# Mutating a nanobody against an MpsC domain protein

A lone glutamate sat among the small, mostly nonpolar side chains of a helix at the binding site. The target was a Na+-translocating membrane potential-generating system MpsC domain-containing protein, and the binder was a nanobody. Every structure and outcome here was predicted by computation, and none was tested experimentally.

Target sequence: MAEPQADAQLVSVTSVIANLVVRVTRDATGRGPTQARAYLNGDLVTVVMQDTLTKGEHTLVDFDRKELVLGTRRAFQEAMGPALIAGVEEATGRTVVAFLSSNSVDPDYSVESFILAPQKAALLV

Starting nanobody: QVQLVESGGGLVQAGGSLRLSCAASGFTFSSVDMGWYRQAPGKEREFVAAIFKGGSFTYYADSVKGRFTISRDNAKNTVYLQMNSLKPEDTAVYYCAVLTVDAYLGTLRVSYWGQGTQVTVSS

Numbering ran sequentially along each chain rather than by an antibody scheme. The nanobody's CDR2 loop faced the helices carrying that glutamate, Glu90, and the target's Val16 and Arg23. CDR3 reached the target's Val11, Val13 and Thr92, while the framework met its Ala8 and Gln9. Each variant was built on, and compared with, the best design so far, called the incumbent.

Variant 1. The mutation p.Gly106Asn altered a CDR3 glycine whose backbone hydrogen-bonded to that of the target's Val13. This variant was predicted to be a stronger binder than the starting design. Asn106 kept the backbone bond and also rested against the target's Leu40, so the side chain probably added contact where glycine had offered none. It became the incumbent.

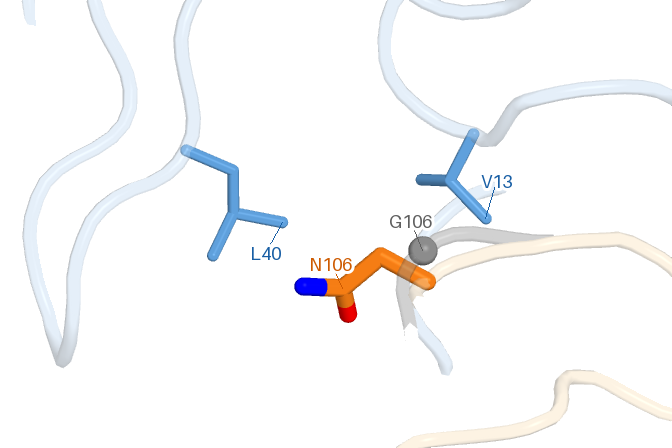
The p.Gly106Asn mutation near the target's Val13 and Leu40, with the old residue in gray, the new one in orange and target residues in blue. Throughout, dashed lines are the polar contacts of just the one model drawn; the discussion ignores those that don't recur across predictions.

Variant 2. In CDR2, p.Gly55Arg replaced a glycine that only grazed the target's Glu90. Predicted binding stayed about where it was. Arg55 lay against the target's Ala86 and bonded to Glu90 through its backbone, but no salt bridge appeared. The cost of restraining a long, flexible side chain may have offset these contacts, and the incumbent stood.

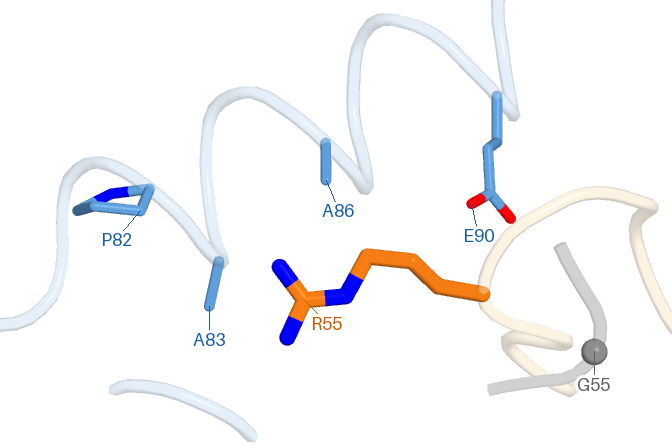
The p.Gly55Arg mutation near the target's Ala86 and Glu90, with the old binder laid onto the new pose.

Variant 3. The mutation p.Phe52Glu removed a CDR2 ring that sat against the target's Val16, Glu90 and Ala91. In the model, this looked like a far worse binder than the incumbent, and it was dropped. No reliable bound arrangement emerged. A glutamate here would likely lose the nonpolar packing and bring a second negative charge close to Glu90.

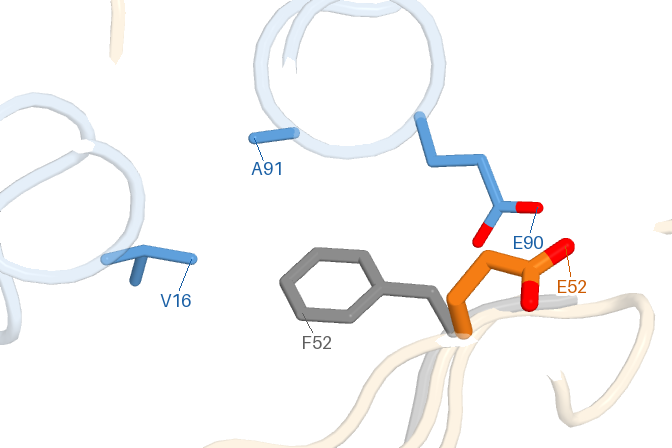
The p.Phe52Glu variant laid onto the earlier design's pose, near the target's Val16, Glu90 and Ala91.

Variant 4. The combination p.Phe52Leu/p.Thr58Ile/p.Asn106Ser changed that same ring, a CDR2 threonine whose backbone bonded to the target's Arg23, and the asparagine beside the target's Val13 and Leu40. Introducing all three brought a steep decline in predicted binding, and none was kept. The nanobody could not be placed with confidence. Leucine may have covered the nonpolar patch less well than phenylalanine, but no one mutation could be blamed.

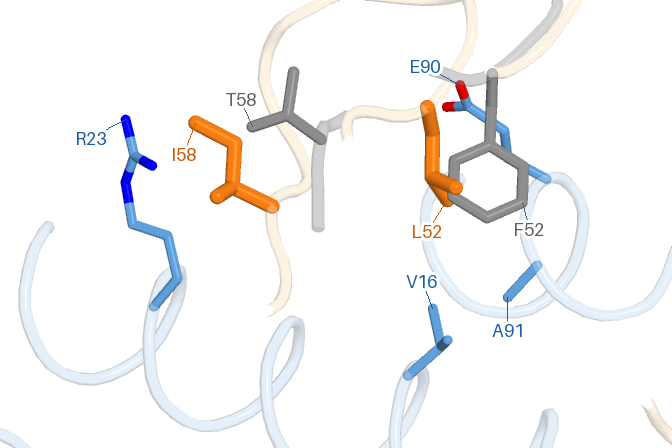
The p.Phe52Leu/p.Thr58Ile mutations near the target's Val16, Arg23, Glu90 and Ala91.

Variant 5. On its own, p.Thr58Ile swapped the threonine bonded to the target's Arg23 for a branched side chain with no hydroxyl. When it was modeled, the complex was destabilized, and threonine stayed. Ile58 merely brushed the target's Asn19 and Arg23, and the backbone bond was gone. The bulkier group probably shifted this stretch of the loop. The decline was smaller than in variant 4, suggesting that the other mutations had also contributed there.

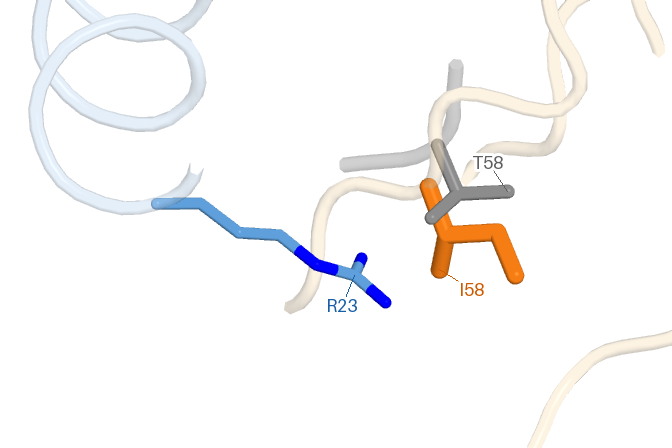
The p.Thr58Ile mutation beside the target's Arg23.

Variant 6. The mutation p.Gly55Thr returned to the glycine at the edge of the target's Glu90. On this prediction, it made binding stronger. Thr55 nestled against the target's Ala86 and Glu90 and hydrogen-bonded to the glutamate through both backbone and side chain. In the nanobody, Gly54 also bonded to Glu90 and Phe57 met the target's Asn19, although Asp33 came near the like charge of Glu90. A short hydroxyl-bearing side chain seemed to supply a bond that arginine had not, and this variant became the incumbent.

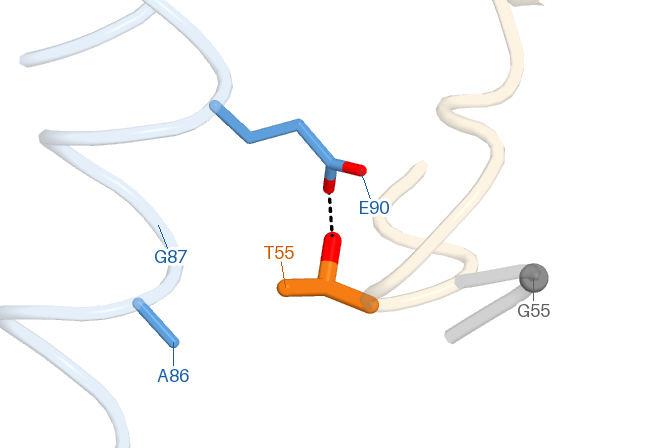
The p.Gly55Thr mutation near the target's Ala86, Gly87 and Glu90, with the old binder laid onto the new pose.

Variant 7. With p.Thr58Tyr, an aromatic ring replaced the threonine, whose side chain now hydrogen-bonded to the target's Arg23. The variant was computed to be a weaker binder than the incumbent and was set aside. Tyr58 leaned on Arg23 without bonding to it. The nanobody's Lys53 gained a backbone bond to the target's Glu90, and Phe57 reached the target's Ala86 and Gly87, but Thr55 lost both its bonds to Glu90 and its contact with Ala86. As with isoleucine, extra bulk apparently unsettled CDR2.

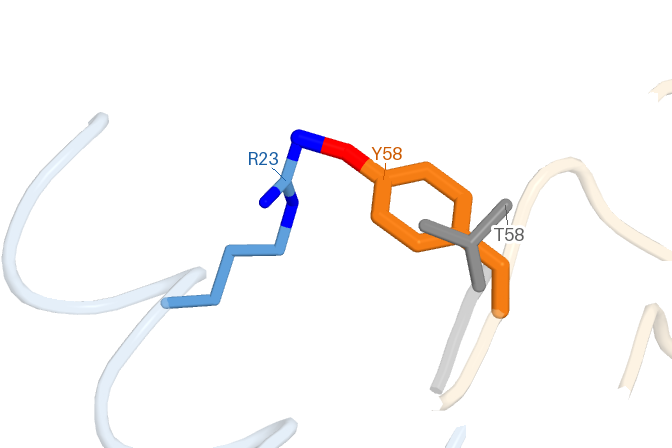
The p.Thr58Tyr mutation beside the target's Arg23.

Variant 8. In CDR3, p.Leu108Arg replaced a leucine that held the target's Val11 through both side-chain packing and a bond between backbones. Predicted binding got much worse, so leucine stayed. Arg108 kept the backbone bond and reached the backbone of the target's Glu90, but no longer packed against Val11. Contact with the target's Ala91 passed from the nanobody's Val101 to Phe52. One new hydrogen bond probably could not pay for placing a charge in these nonpolar surroundings.

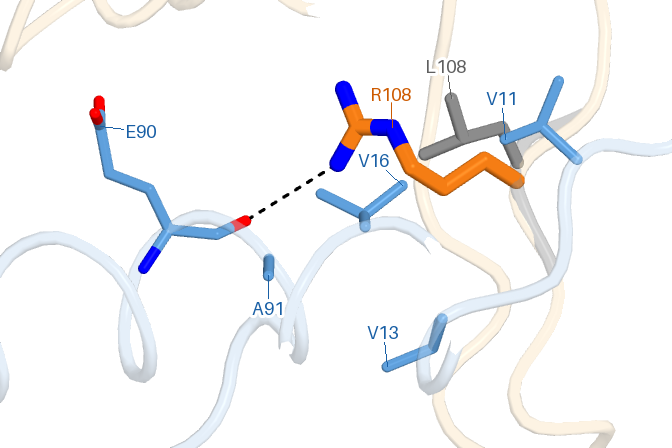
The p.Leu108Arg mutation among the target's Val11, Val13, Val16, Glu90 and Ala91.

Variant 9. The combination p.Phe52Asn/p.Gly54Phe/p.Thr55Ile changed three CDR2 residues that all met the target's Glu90. Phe52 also covered the target's Val16, Gly54 bonded through its backbone, and Thr55 both bonded and touched the target's Ala86. The variant looked like a far worse binder in the model and was discarded. It had no trustworthy placement on the target. Losing the ring, crowding the glycine position and removing the hydroxyl were all plausible causes.

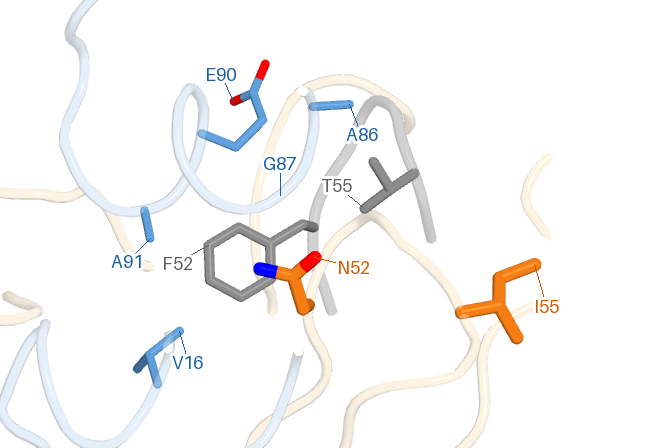
The p.Phe52Asn/p.Thr55Ile mutations near the target's Val16, Ala86, Glu90 and Ala91.

Variant 10. The combination p.Thr58Asn/p.Tyr59Arg/p.Leu108Arg altered the threonine bonded to the target's Arg23, a CDR2 tyrosine spanning the target's Val11, Ser15, Val16 and Asn19, and the leucine on Val11. Introducing it gave a large decline in expected binding, leaving the incumbent in place. The bound arrangement was too uncertain to interpret. Arg108 had already been very costly alone, so little could be concluded about the other two mutations.

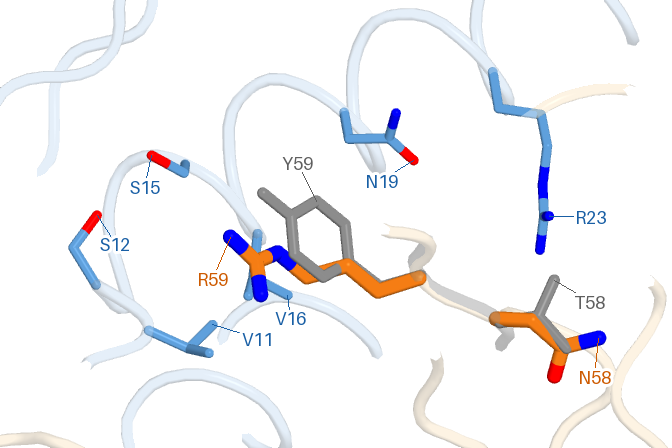
The p.Thr58Asn/p.Tyr59Arg mutations near the target's Val11, Ser15, Val16, Asn19 and Arg23, with the variant laid onto the earlier design's pose.

Variant 11. The combination p.Ser56Gly/p.Ala103Arg/p.Thr107Val spanned two loops. In CDR2, Ser56 had no lasting target contact. In CDR3, Ala103 touched the target's Arg94 and bonded through its backbone to the target's Gln119, while Thr107 skimmed the target's Val11 and Val13. When the variant was modeled, the complex was stabilized. Arg103 kept alanine's contacts and added a side-chain bond to Gln119, whereas Gly56 only grazed the target's Glu90 and Val107 remained peripheral. The extra bond may have helped, but credit belonged to the set, which entered the new incumbent together.

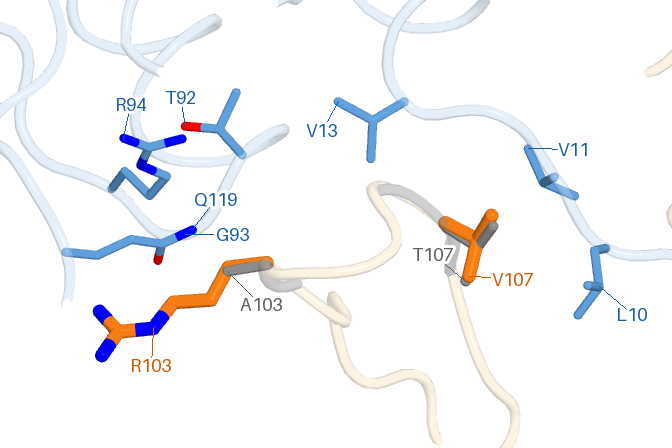
The p.Ala103Arg/p.Thr107Val mutations near the target's Val11, Val13, Arg94 and Gln119.

Variant 12. The mutation p.Arg103Ser shortened the residue that lay against the target's Arg94 and bonded to its Gln119. On this prediction, binding was essentially no different. Ser103 reproduced the contacts, including the side-chain hydrogen bond, which suggested that neither arginine's length nor its charge was needed. The incumbent kept Arg103.

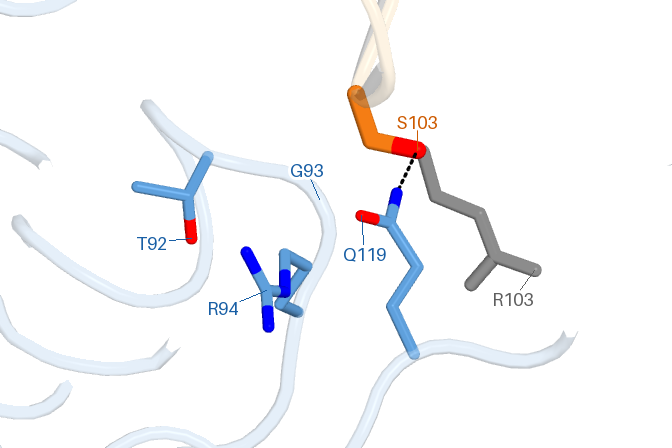
The p.Arg103Ser mutation near the target's Arg94 and Gln119.

Variant 13. With p.Val101Tyr, a large ring replaced a CDR3 valine seated against the target's Ala91 and Thr92. This variant was predicted to be a much weaker binder and was rejected. Tyr101 kept Thr92 but traded Ala91 for the target's Val13. The nanobody's Val107 and Leu108 gained contacts with the target's Val11 and Val13, respectively, yet its Arg103 and Tyr104 lost their hold on the target's Gln119. The ring was probably too big to fit without displacing the loop.

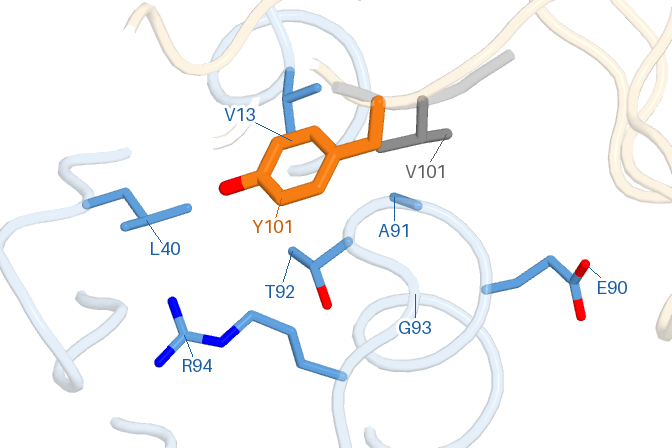
The p.Val101Tyr mutation near the target's Val13, Ala91 and Thr92.

Variant 14. The mutation p.Tyr104Phe removed the hydroxyl from a CDR3 ring that lay along the target's Gln119, Ala121 and Ala122 and bonded to the backbone of its Lys120. Computed binding stayed roughly level, and tyrosine was retained. Phe104 lost the bond but rested against all four residues, while the nanobody's Trp113 picked up the target's Pro4. The hydroxyl seemed dispensable, perhaps because the added packing made up for it.

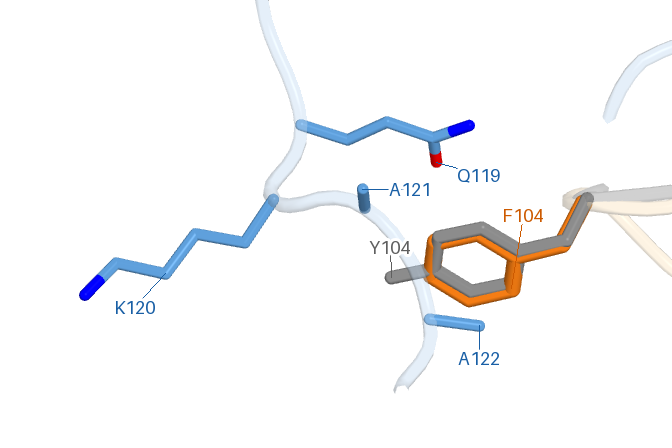
The p.Tyr104Phe mutation beside the target's Gln119, Lys120, Ala121 and Ala122.

Variant 15. At the end of CDR3, p.Tyr112Val replaced a tyrosine with no persistent target contact. In the model, the variant looked like neither a better nor a worse binder, so the incumbent stood. Val112 did not engage the target either, which likely explained the tolerance.

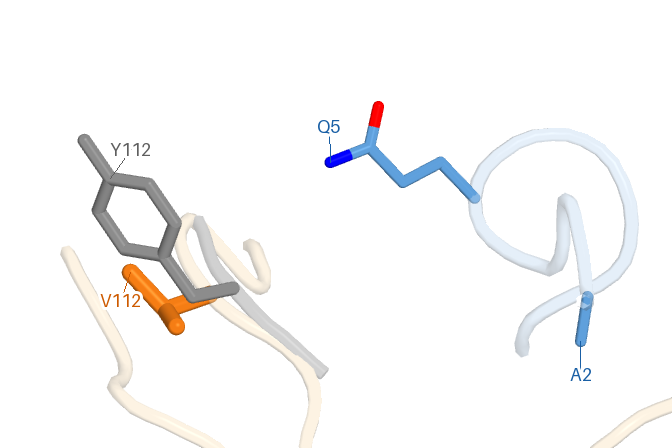
The p.Tyr112Val mutation, shown with the target's Ala2 and Gln5.

Variant 16. The combination p.Tyr59Leu/p.Val101Leu/p.Leu108Val changed the tyrosine across the target's Val11, Ser15, Val16 and Asn19, the valine on its Ala91 and Thr92, and the leucine on its Val11. Introducing it produced a decline in predicted binding, and it was not kept. Leu101 and Val108 preserved their predecessors' contacts, but Leu59 reached only Asn19. The nanobody's Arg103 also left the target's Arg94, and Tyr104 lost its bond to the target's Lys120. The reduced coverage at position 59 was a plausible cause, though it was never tested alone.

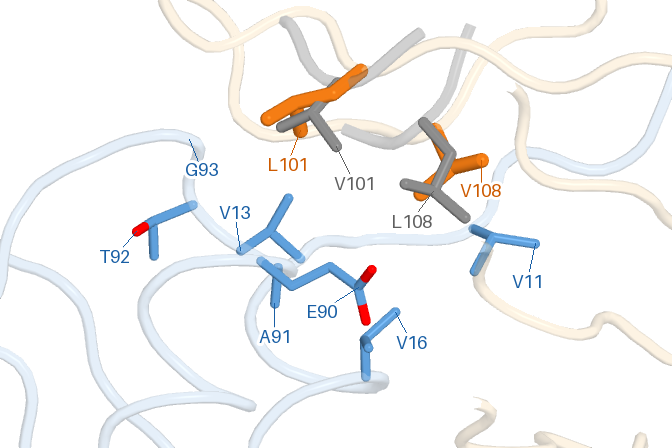
The p.Val101Leu/p.Leu108Val mutations near the target's Val11, Ala91 and Thr92.

The best design overall was variant 11, carrying p.Gly55Thr/p.Ser56Gly/p.Ala103Arg/p.Gly106Asn/p.Thr107Val. It was predicted to bind far better than the starting nanobody, with a confidently modeled interface.

Final nanobody: QVQLVESGGGLVQAGGSLRLSCAASGFTFSSVDMGWYRQAPGKEREFVAAIFKGTGFTYYADSVKGRFTISRDNAKNTVYLQMNSLKPEDTAVYYCAVLTVDRYLNVLRVSYWGQGTQVTVSS

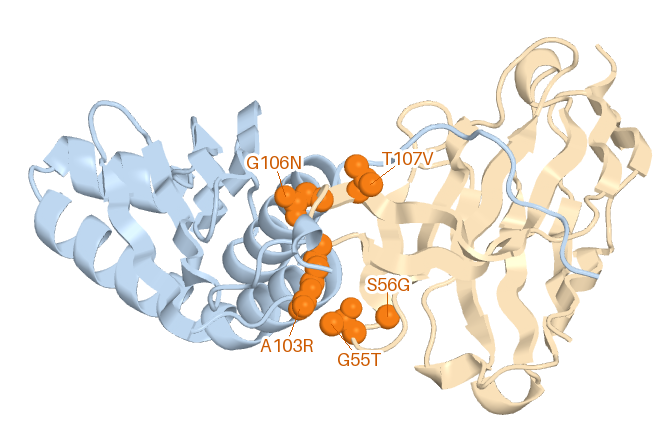
The whole final complex, with the target in pale blue, the nanobody in pale orange and the side chains that differ from the start as orange spheres.

For this target, the predictions favored a nonpolar center edged with hydrogen bonds. In CDR2, they favored phenylalanine at 52 over the target's Val16 and Glu90, a short hydroxyl-bearing side chain at 55 to bond to Glu90, and a small threonine at 58 by the target's Arg23. A broad ring at 59 also seemed useful, though it was only changed in combination.

In CDR3, they favored a compact nonpolar residue at 101 against the target's Ala91 and Thr92, and an aliphatic one at 108 against its Val11. Asparagine at 106 reached the target's Leu40 while preserving the backbone bond to its Val13. Arginine or serine at 103 served equally beside the target's Gln119, as did tyrosine or phenylalanine at 104. The framework contacts with the target's Ala8 and Gln9 were never probed by mutation. The changes to avoid, on these predictions, were a negative charge at 52, a positive charge at 108, added bulk at 58 and a large ring at 101.